Side-chain changes in a minibinder against an Imm26 family immunity protein

The target is an Imm26 family immunity protein from Sphingobacteriaceae, or possibly one domain of it. Its binding site combines a stretch of backbone open to strand pairing, a loop bearing an isoleucine, and a largely aromatic patch.

Target sequence: MLKQKEAPGAFFKVKIDECSHTYGRIIANNVYAFYDFKTDKDESDLSLIEQSKIIFKILVNHRPIKSGAWKIVGISELSNELKKTVPFFIQEIGNLSVCWIDRNGTRERAEFQECNGLERLAVWDQIHVEKRISDYYHGVQNKYSQGLELKIPTDMG

Starting binder, 67 residues: MTRKVVIEKNGKRIVVKLVEENGRVNVFARVLEPDEDPDVPKPFEVLDEFPLEPGKLVKVNGLEVIL

Co-folded model of the target and the binder:
Amino acid sequence: MLKQKEAPGAFFKVKIDECSHTYGRIIANNVYAFYDFKTDKDESDLSLIEQSKIIFKILVNHRPIKSGAWKIVGISELSNELKKTVPFFIQEIGNLSVCWIDRNGTRERAEFQECNGLERLAVWDQIHVEKRISDYYHGVQNKYSQGLELKIPTDMG
Amino acid sequence: MTRKVVIEKNGKRIVVKLVEENGRVNVFARVLEPDEDPDVPKPFEVLDEFPLEPGKLVKVNGLEVIL
């Protein structure tokens, strides 16, 4: 297997089921976006993929890109919007009222409410990402993202 | 090289995963459900990265971790 060059702007193919796939995109180190572009055909026009909605942006380990399980299909320059740093929230283990927002490795204290709508600072593996995408297309809540949702801090004793 | 340890804080079991690569160690953690097998594959929270200093105690995300 030829090694794939990981670079911001690269699109890669992600299997959904036996007959269909979608695409993801490298937008920063370890930060990948996943498009709502379910199709049964290989798409060569990257601009069509780029015009579709992004379902989520998360941290993913590099293994599926490095192994070729997610094959890079092309690259284009990121839009200004996708160049913006993706924020991720942190809640202190054992003290859920202590929250932080991580932006590209820089962490700042945050109020609980500022974490709403953000992804948790957690790294996803290939199989969990693929399950989340499959769940999206089946209209089912993904148990991994549910387990990573912002937690209510009122249970501290 | 990957190492896992299970620790306890505030009555919760926490699996800490330490991934050593290129003279550095990345520290991850996941709070376990009651009686959950720590080896069940699920996403881990990213805690921090440190220079590899075997046996050094670091403090991260309210946890004390030995590298």

The binder's fourth strand pairs with target L121 and V123. The loop before that strand meets target W124, H128, Y144 and L148, while binder I14, V31 and L63 gather around target I93. All structures and binding outcomes here come from computation, with no laboratory measurement. Each round modifies the best design so far, called the reference.

1. Binder changes P41→D and G62→Y send computed binding sharply down. Both lie in loops: the P41 backbone hydrogen-bonds to target H128, and G62 grazes target E92. The variant cannot be placed reliably. A bulky ring may fit poorly where glycine was, but the two effects are not separated.

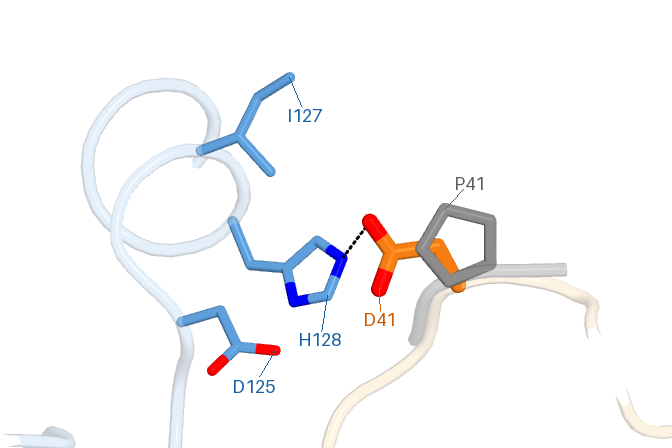
Binder P41→D near target D125, I127 and H128, with the old side chain gray, the new one orange and target residues blue. In every panel, a dashed line is a polar contact in that particular model; some don't hold up in repeat predictions, and the text doesn't count them.

2. L47→I alone is predicted to diminish binding greatly. This fourth-strand residue hydrogen-bonds to target R107 through its backbone, which isoleucine could also do, yet no dependable pose emerges. Branching closer to the main chain may disturb local packing, although the contacts do not establish this.

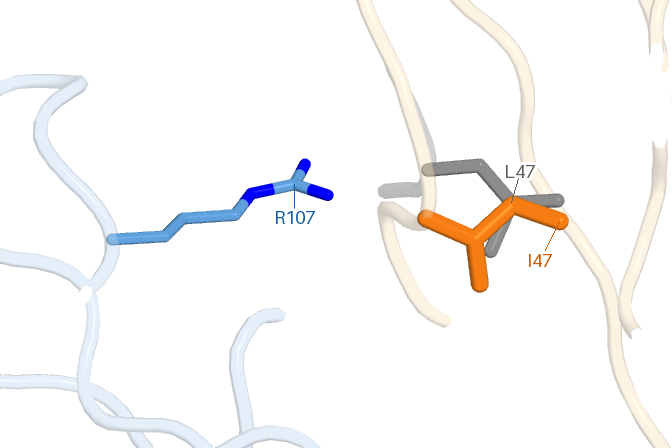
Binder L47→I beside target R107.

3. With K42→N, L47→Y and D48→Y, the design is predicted to bind far worse. In the reference, loop residue K42 rests against target Y144, and strand residues L47 and D48 lie by target R107. Two adjacent tyrosines may be hard to accommodate, but the variant's position is too uncertain to tell.

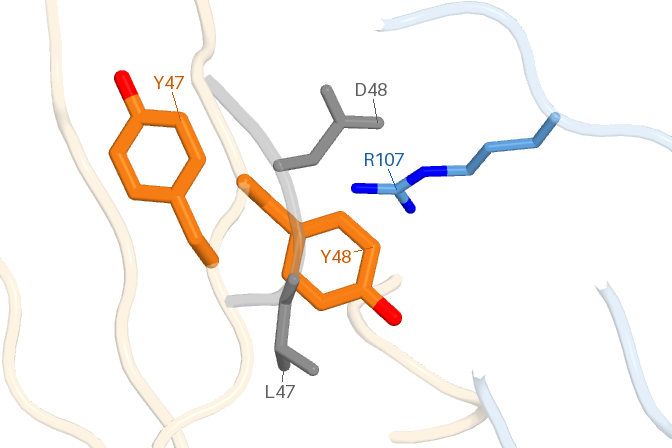
Binder L47→Y and D48→Y near target R107, with the variant laid onto the reference pose.

4. Computed binding goes down with K42→E, V46→F and D48→E. V46 is central to the strand pairing, bonding to the backbone of target L121 and fitting against L121, A122 and V123. Phenylalanine may be too large there. Without a trustworthy pose, the charge reversal near target Y144 and the longer acid near target R107 also remain suspects.

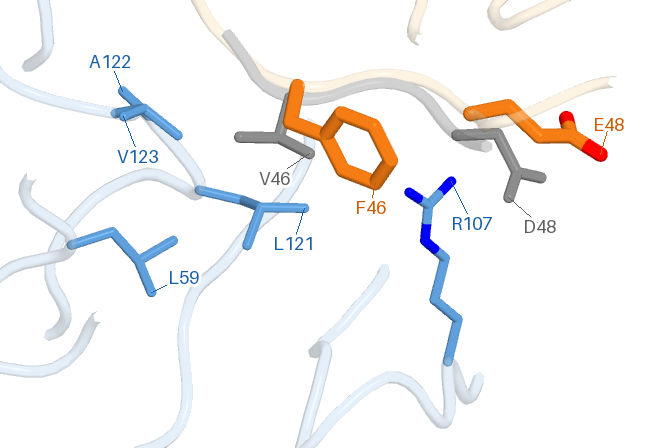
Binder V46→F and D48→E with target L59, R107, L121, A122 and V123.

5. V15→P, P41→S and E45→Q together lower computed binding steeply, and no clear binding mode remains. Glutamine lacks the charge that fourth-strand E45 uses in a salt bridge with target R120. V15 makes no consistent target contact, but proline there could disrupt the binder's second strand.

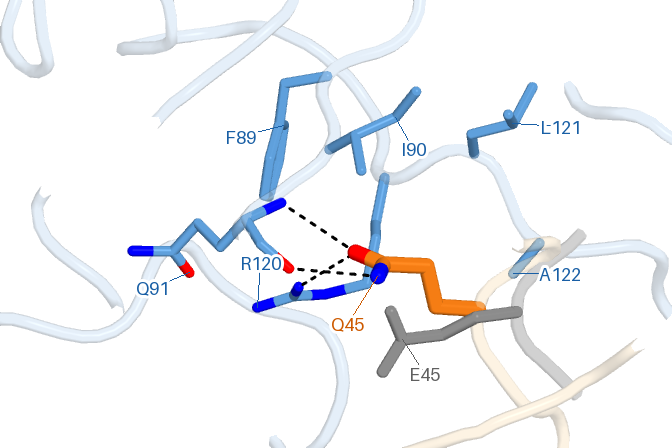
Binder E45→Q among target residues including Q91, R120 and L121.

6. The pair V31→I and F44→K is predicted to bind much worse. Third-strand V31 touches target I93, and F44 shares a backbone hydrogen bond with target V123. The new complex is poorly defined, so crowding at the first position and a misplaced charge at the second are only possibilities.

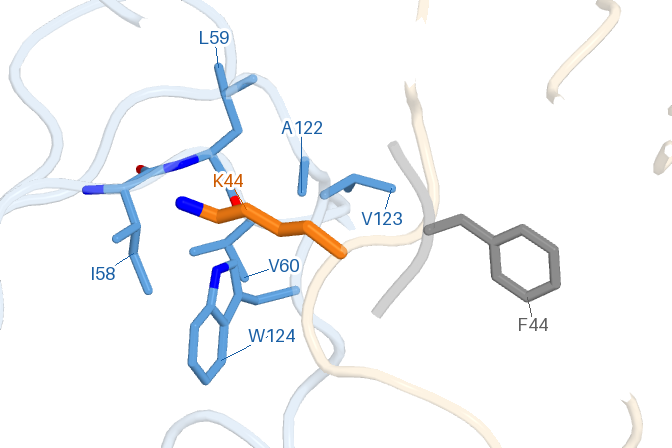
Binder F44→K, laid onto the reference pose, near target L59, A122, V123 and W124.

7. F44→Y is predicted to boost binding, and the variant becomes the reference. Tyrosine keeps the aromatic ring on the fourth strand and adds a hydroxyl. The backbone bond to target V123 persists and no new contact appears, leaving the gain unexplained.

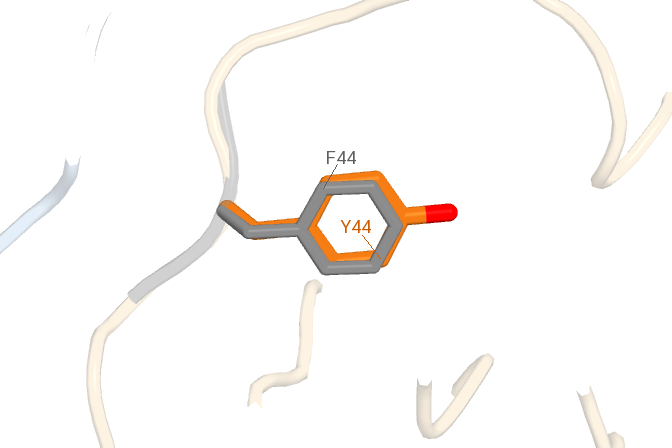
Binder F44→Y, with no target residue close enough to draw.

8. Combining K9→S, P41→V and E45→Q drives computed binding far down and leaves the pose in doubt. First-strand K9 only brushes target I93, and P41 engages target H128 through its backbone. As in round 5, losing the charge opposite target R120 is a plausible cause, though not an isolated one.

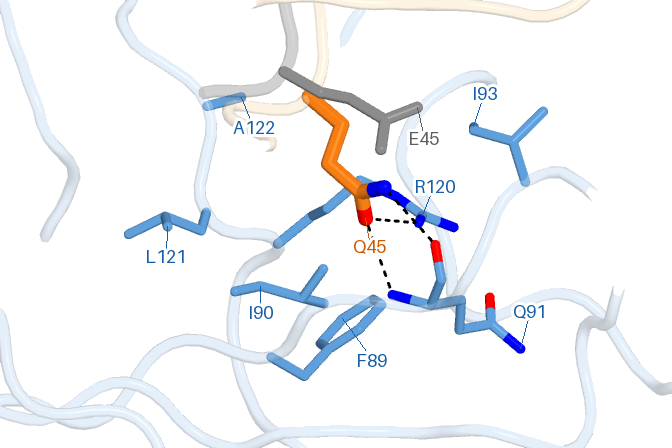
Binder E45→Q with target residues including Q91, I93 and R120.

9. With P41→D and K42→Y, computed binding goes up sharply, and both changes enter the reference. The loop keeps its partners, with the D41 backbone bonded to target H128 and Y42 against target Y144. Binder N10 loses its hydrogen bond to target G94, and binder P43 its contact with target L148, so the contacts do not account for the improvement. Since aspartate is accepted here, G62→Y looks the likelier problem in round 1.

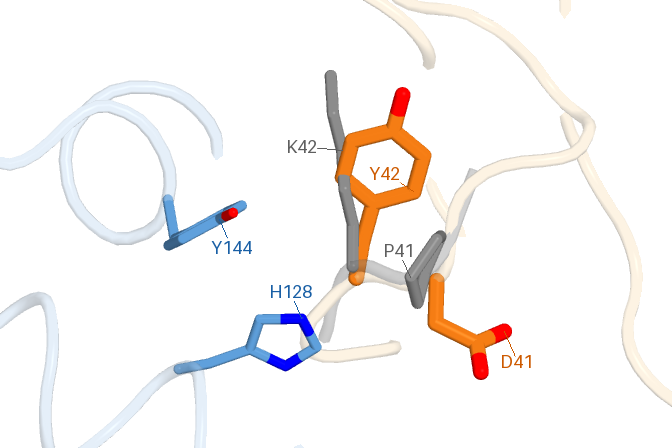
Binder P41→D and K42→Y beside target H128 and Y144.

10. N10→H with P43→F is predicted to diminish binding severely. Loop residue N10 now only skims target G94, whereas P43 nestles among target W124, H128 and Y144. Proline's compact ring suits aromatic faces and restrains the loop, so phenylalanine may spoil both fit and shape. No reliable pose is available to check this.

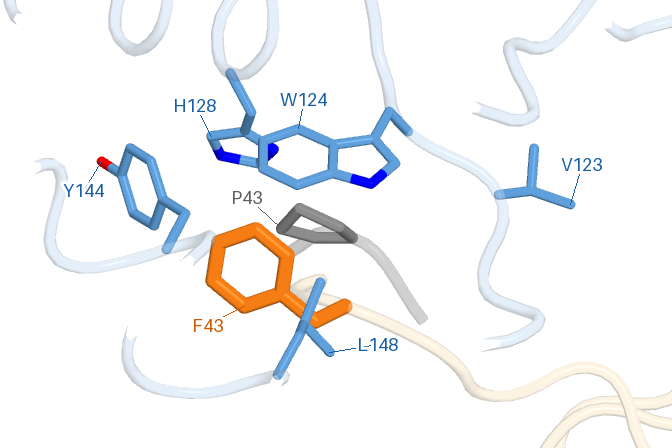
Binder P43→F with target V123, W124, H128, Y144 and L148.

11. The design carrying D41→L and L63→Y is predicted to bind far worse, and its placement is uncertain. The first change puts a hydrophobic group in the loop by target H128. The second swaps a sixth-strand leucine touching target I93 for a larger, more polar ring. Either could be responsible.

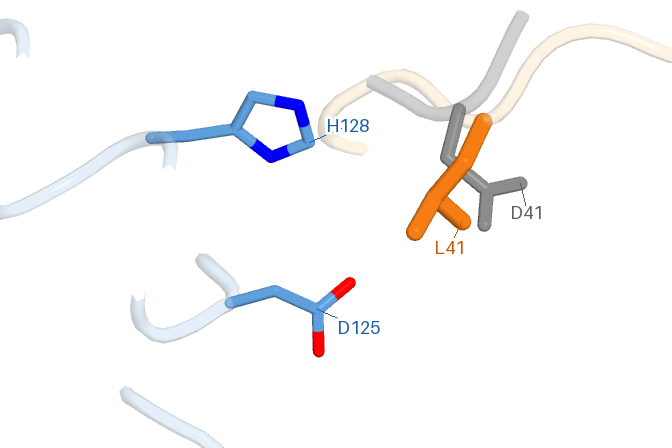
Binder D41→L near target D125 and H128.

12. The reversal Y42→K leaves computed binding about level, so the reference keeps tyrosine. Lysine also lies against target Y144, while binder D41 adds a hydrogen bond to target H128 and binder P43 regains target L148. With the tyrosine dispensable, P41→D appears to supply most of the gain in round 9.

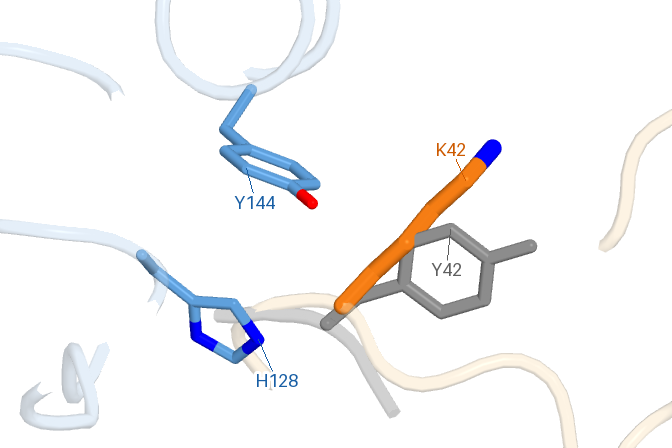
Binder Y42→K beside target H128 and Y144.

13. V31→A takes computed binding down. The shortened third-strand side chain no longer reaches target I93, and binder loop residue N61 loses its backbone pairing with that isoleucine. Renewed contact between binder P43 and target L148 does not compensate, suggesting that hydrophobic cover around target I93 matters.

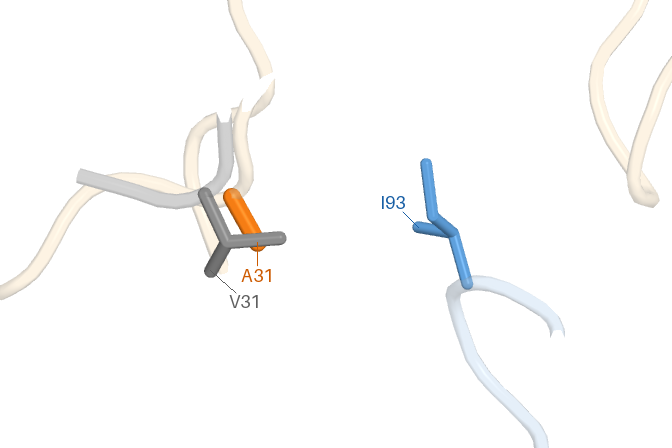
Binder V31→A next to target I93.

14. F28→Y makes little difference to computed binding, and the reference stands. Either ring at this third-strand position makes only glancing contact with target V123, so the hydroxyl seems to have little to act on.

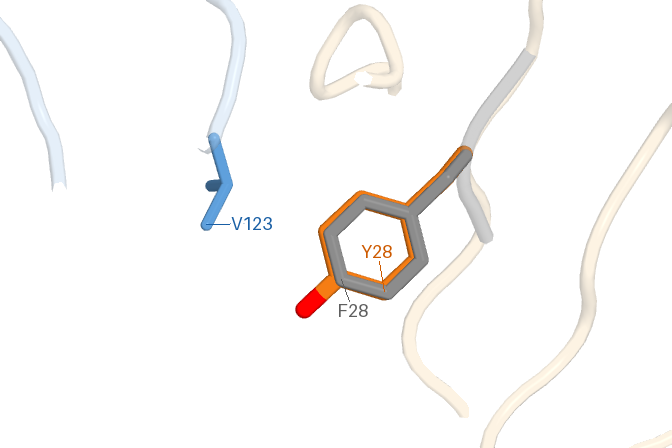
Binder F28→Y next to target V123.

15. After E33→Q and E45→V, computed binding falls a long way. Valine still touches target R120 but cannot form the salt bridge, and binder N61 loses its backbone pairing with target I93. Loop residue Q33 gains a hydrogen bond to the backbone of target G147, apparently too little to offset these losses.

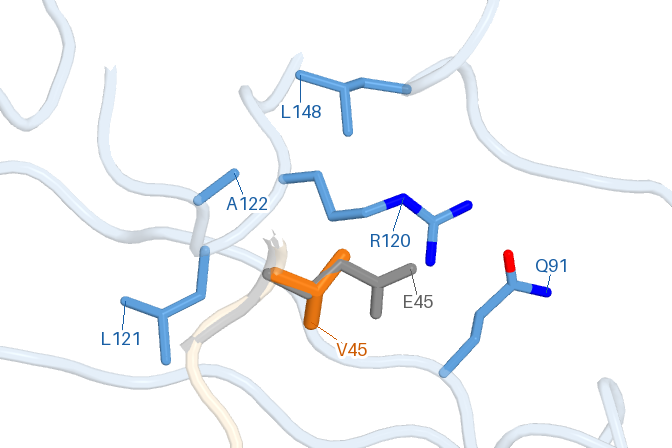
Binder E45→V with target Q91, R120, L121, A122 and L148.

16. Y42→R and E45→R are predicted to diminish binding greatly. R42 maintains contact with target Y144, but R45 sets a positive charge beside target R120. Turning attraction into repulsion is the likely cause, and a new salt bridge from binder D48 to target R107 does not rescue the design.

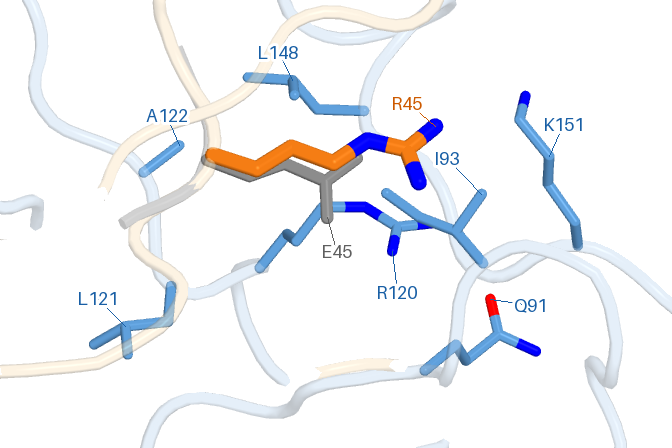
Binder E45→R among target residues including R120, L148 and K151.

17. With K9→M and D41→H, the design is predicted to bind worse. Methionine settles against target I93, while histidine retains the backbone bond to target H128, leans on that residue and hydrogen-bonds to target D125. Binder N61, however, loses a hydrogen bond to the target I93 backbone. That loss, or the removal of aspartate, may outweigh the added contacts.

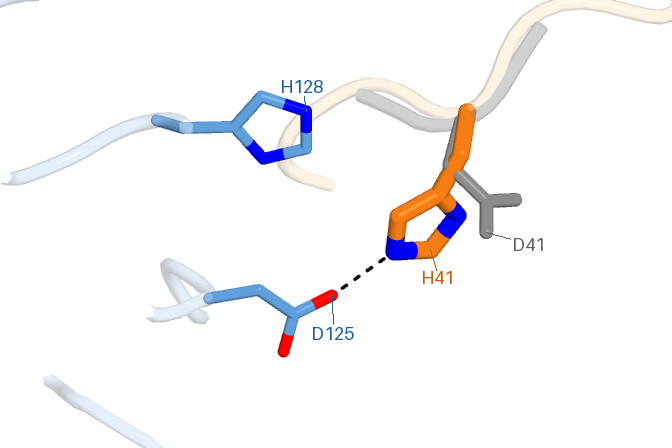
Binder D41→H beside target D125 and H128.

18. N10→K, F28→Y and R30→H raise computed binding, and all three are kept. K10 lies against target G94 and hydrogen-bonds to its backbone. Y28 still only grazes target V123, third-strand H30 gives up arginine's faint contacts around target Y144, and binder Y42 parts from that same tyrosine. Given round 14, the lysine's contacts are a reasonable explanation, but a contribution from H30 cannot be excluded.

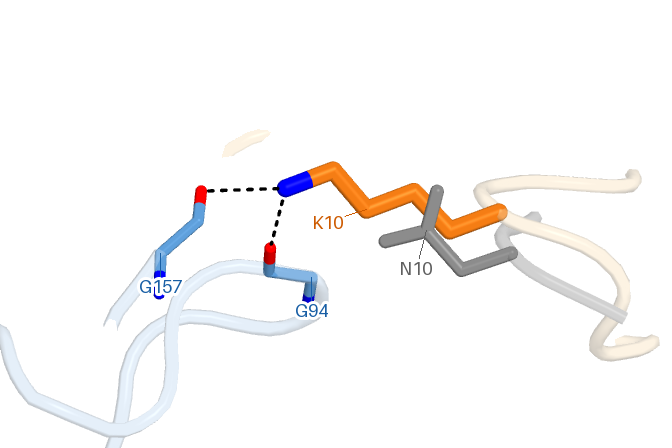
Binder N10→K with target G94 and G157.

The design from round 18 is the best overall. It carries N10→K, F28→Y, R30→H, P41→D, K42→Y and F44→Y, has a confidently modelled interface, and is predicted to bind far better than the start.

Final binder: MTRKVVIEKKGKRIVVKLVEENGRVNVYAHVLEPDEDPDVDYPYEVLDEFPLEPGKLVKVNGLEVIL

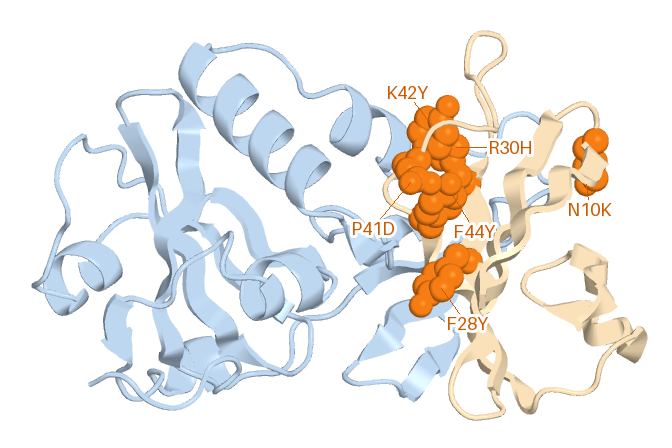
The final complex, with the target pale blue, the binder pale orange and side chains that differ from the start as orange spheres.

The predictions favor a binder whose fourth strand offers backbone hydrogen bonds from positions 44, 46 and 47 to target V123, L121 and R107, respectively. Tyrosine is preferred to phenylalanine at 44 and leucine to isoleucine at 47, while compact valine appears to suit 46. Glutamate is favored at 45, opposite target R120: every variant lacking it is predicted to bind far worse, although each carries other changes too.

In the preceding binder loop, the predictions favor aspartate at 41, despite its closeness to target D125, and proline at 43 against the aromatic patch. Position 42 accepts lysine or tyrosine. Around target I93, they favor aliphatic cover from binder I14, V31 and L63, with binder N61 and K10 hydrogen-bonding to the target loop's backbone. They argue against removing or reversing the charge at binder position 45 and against shrinking 31. Less firmly, because those changes come in combinations, they also discourage proline in the second strand and large aromatic rings at 43, 46, 47, 48, 62 and 63.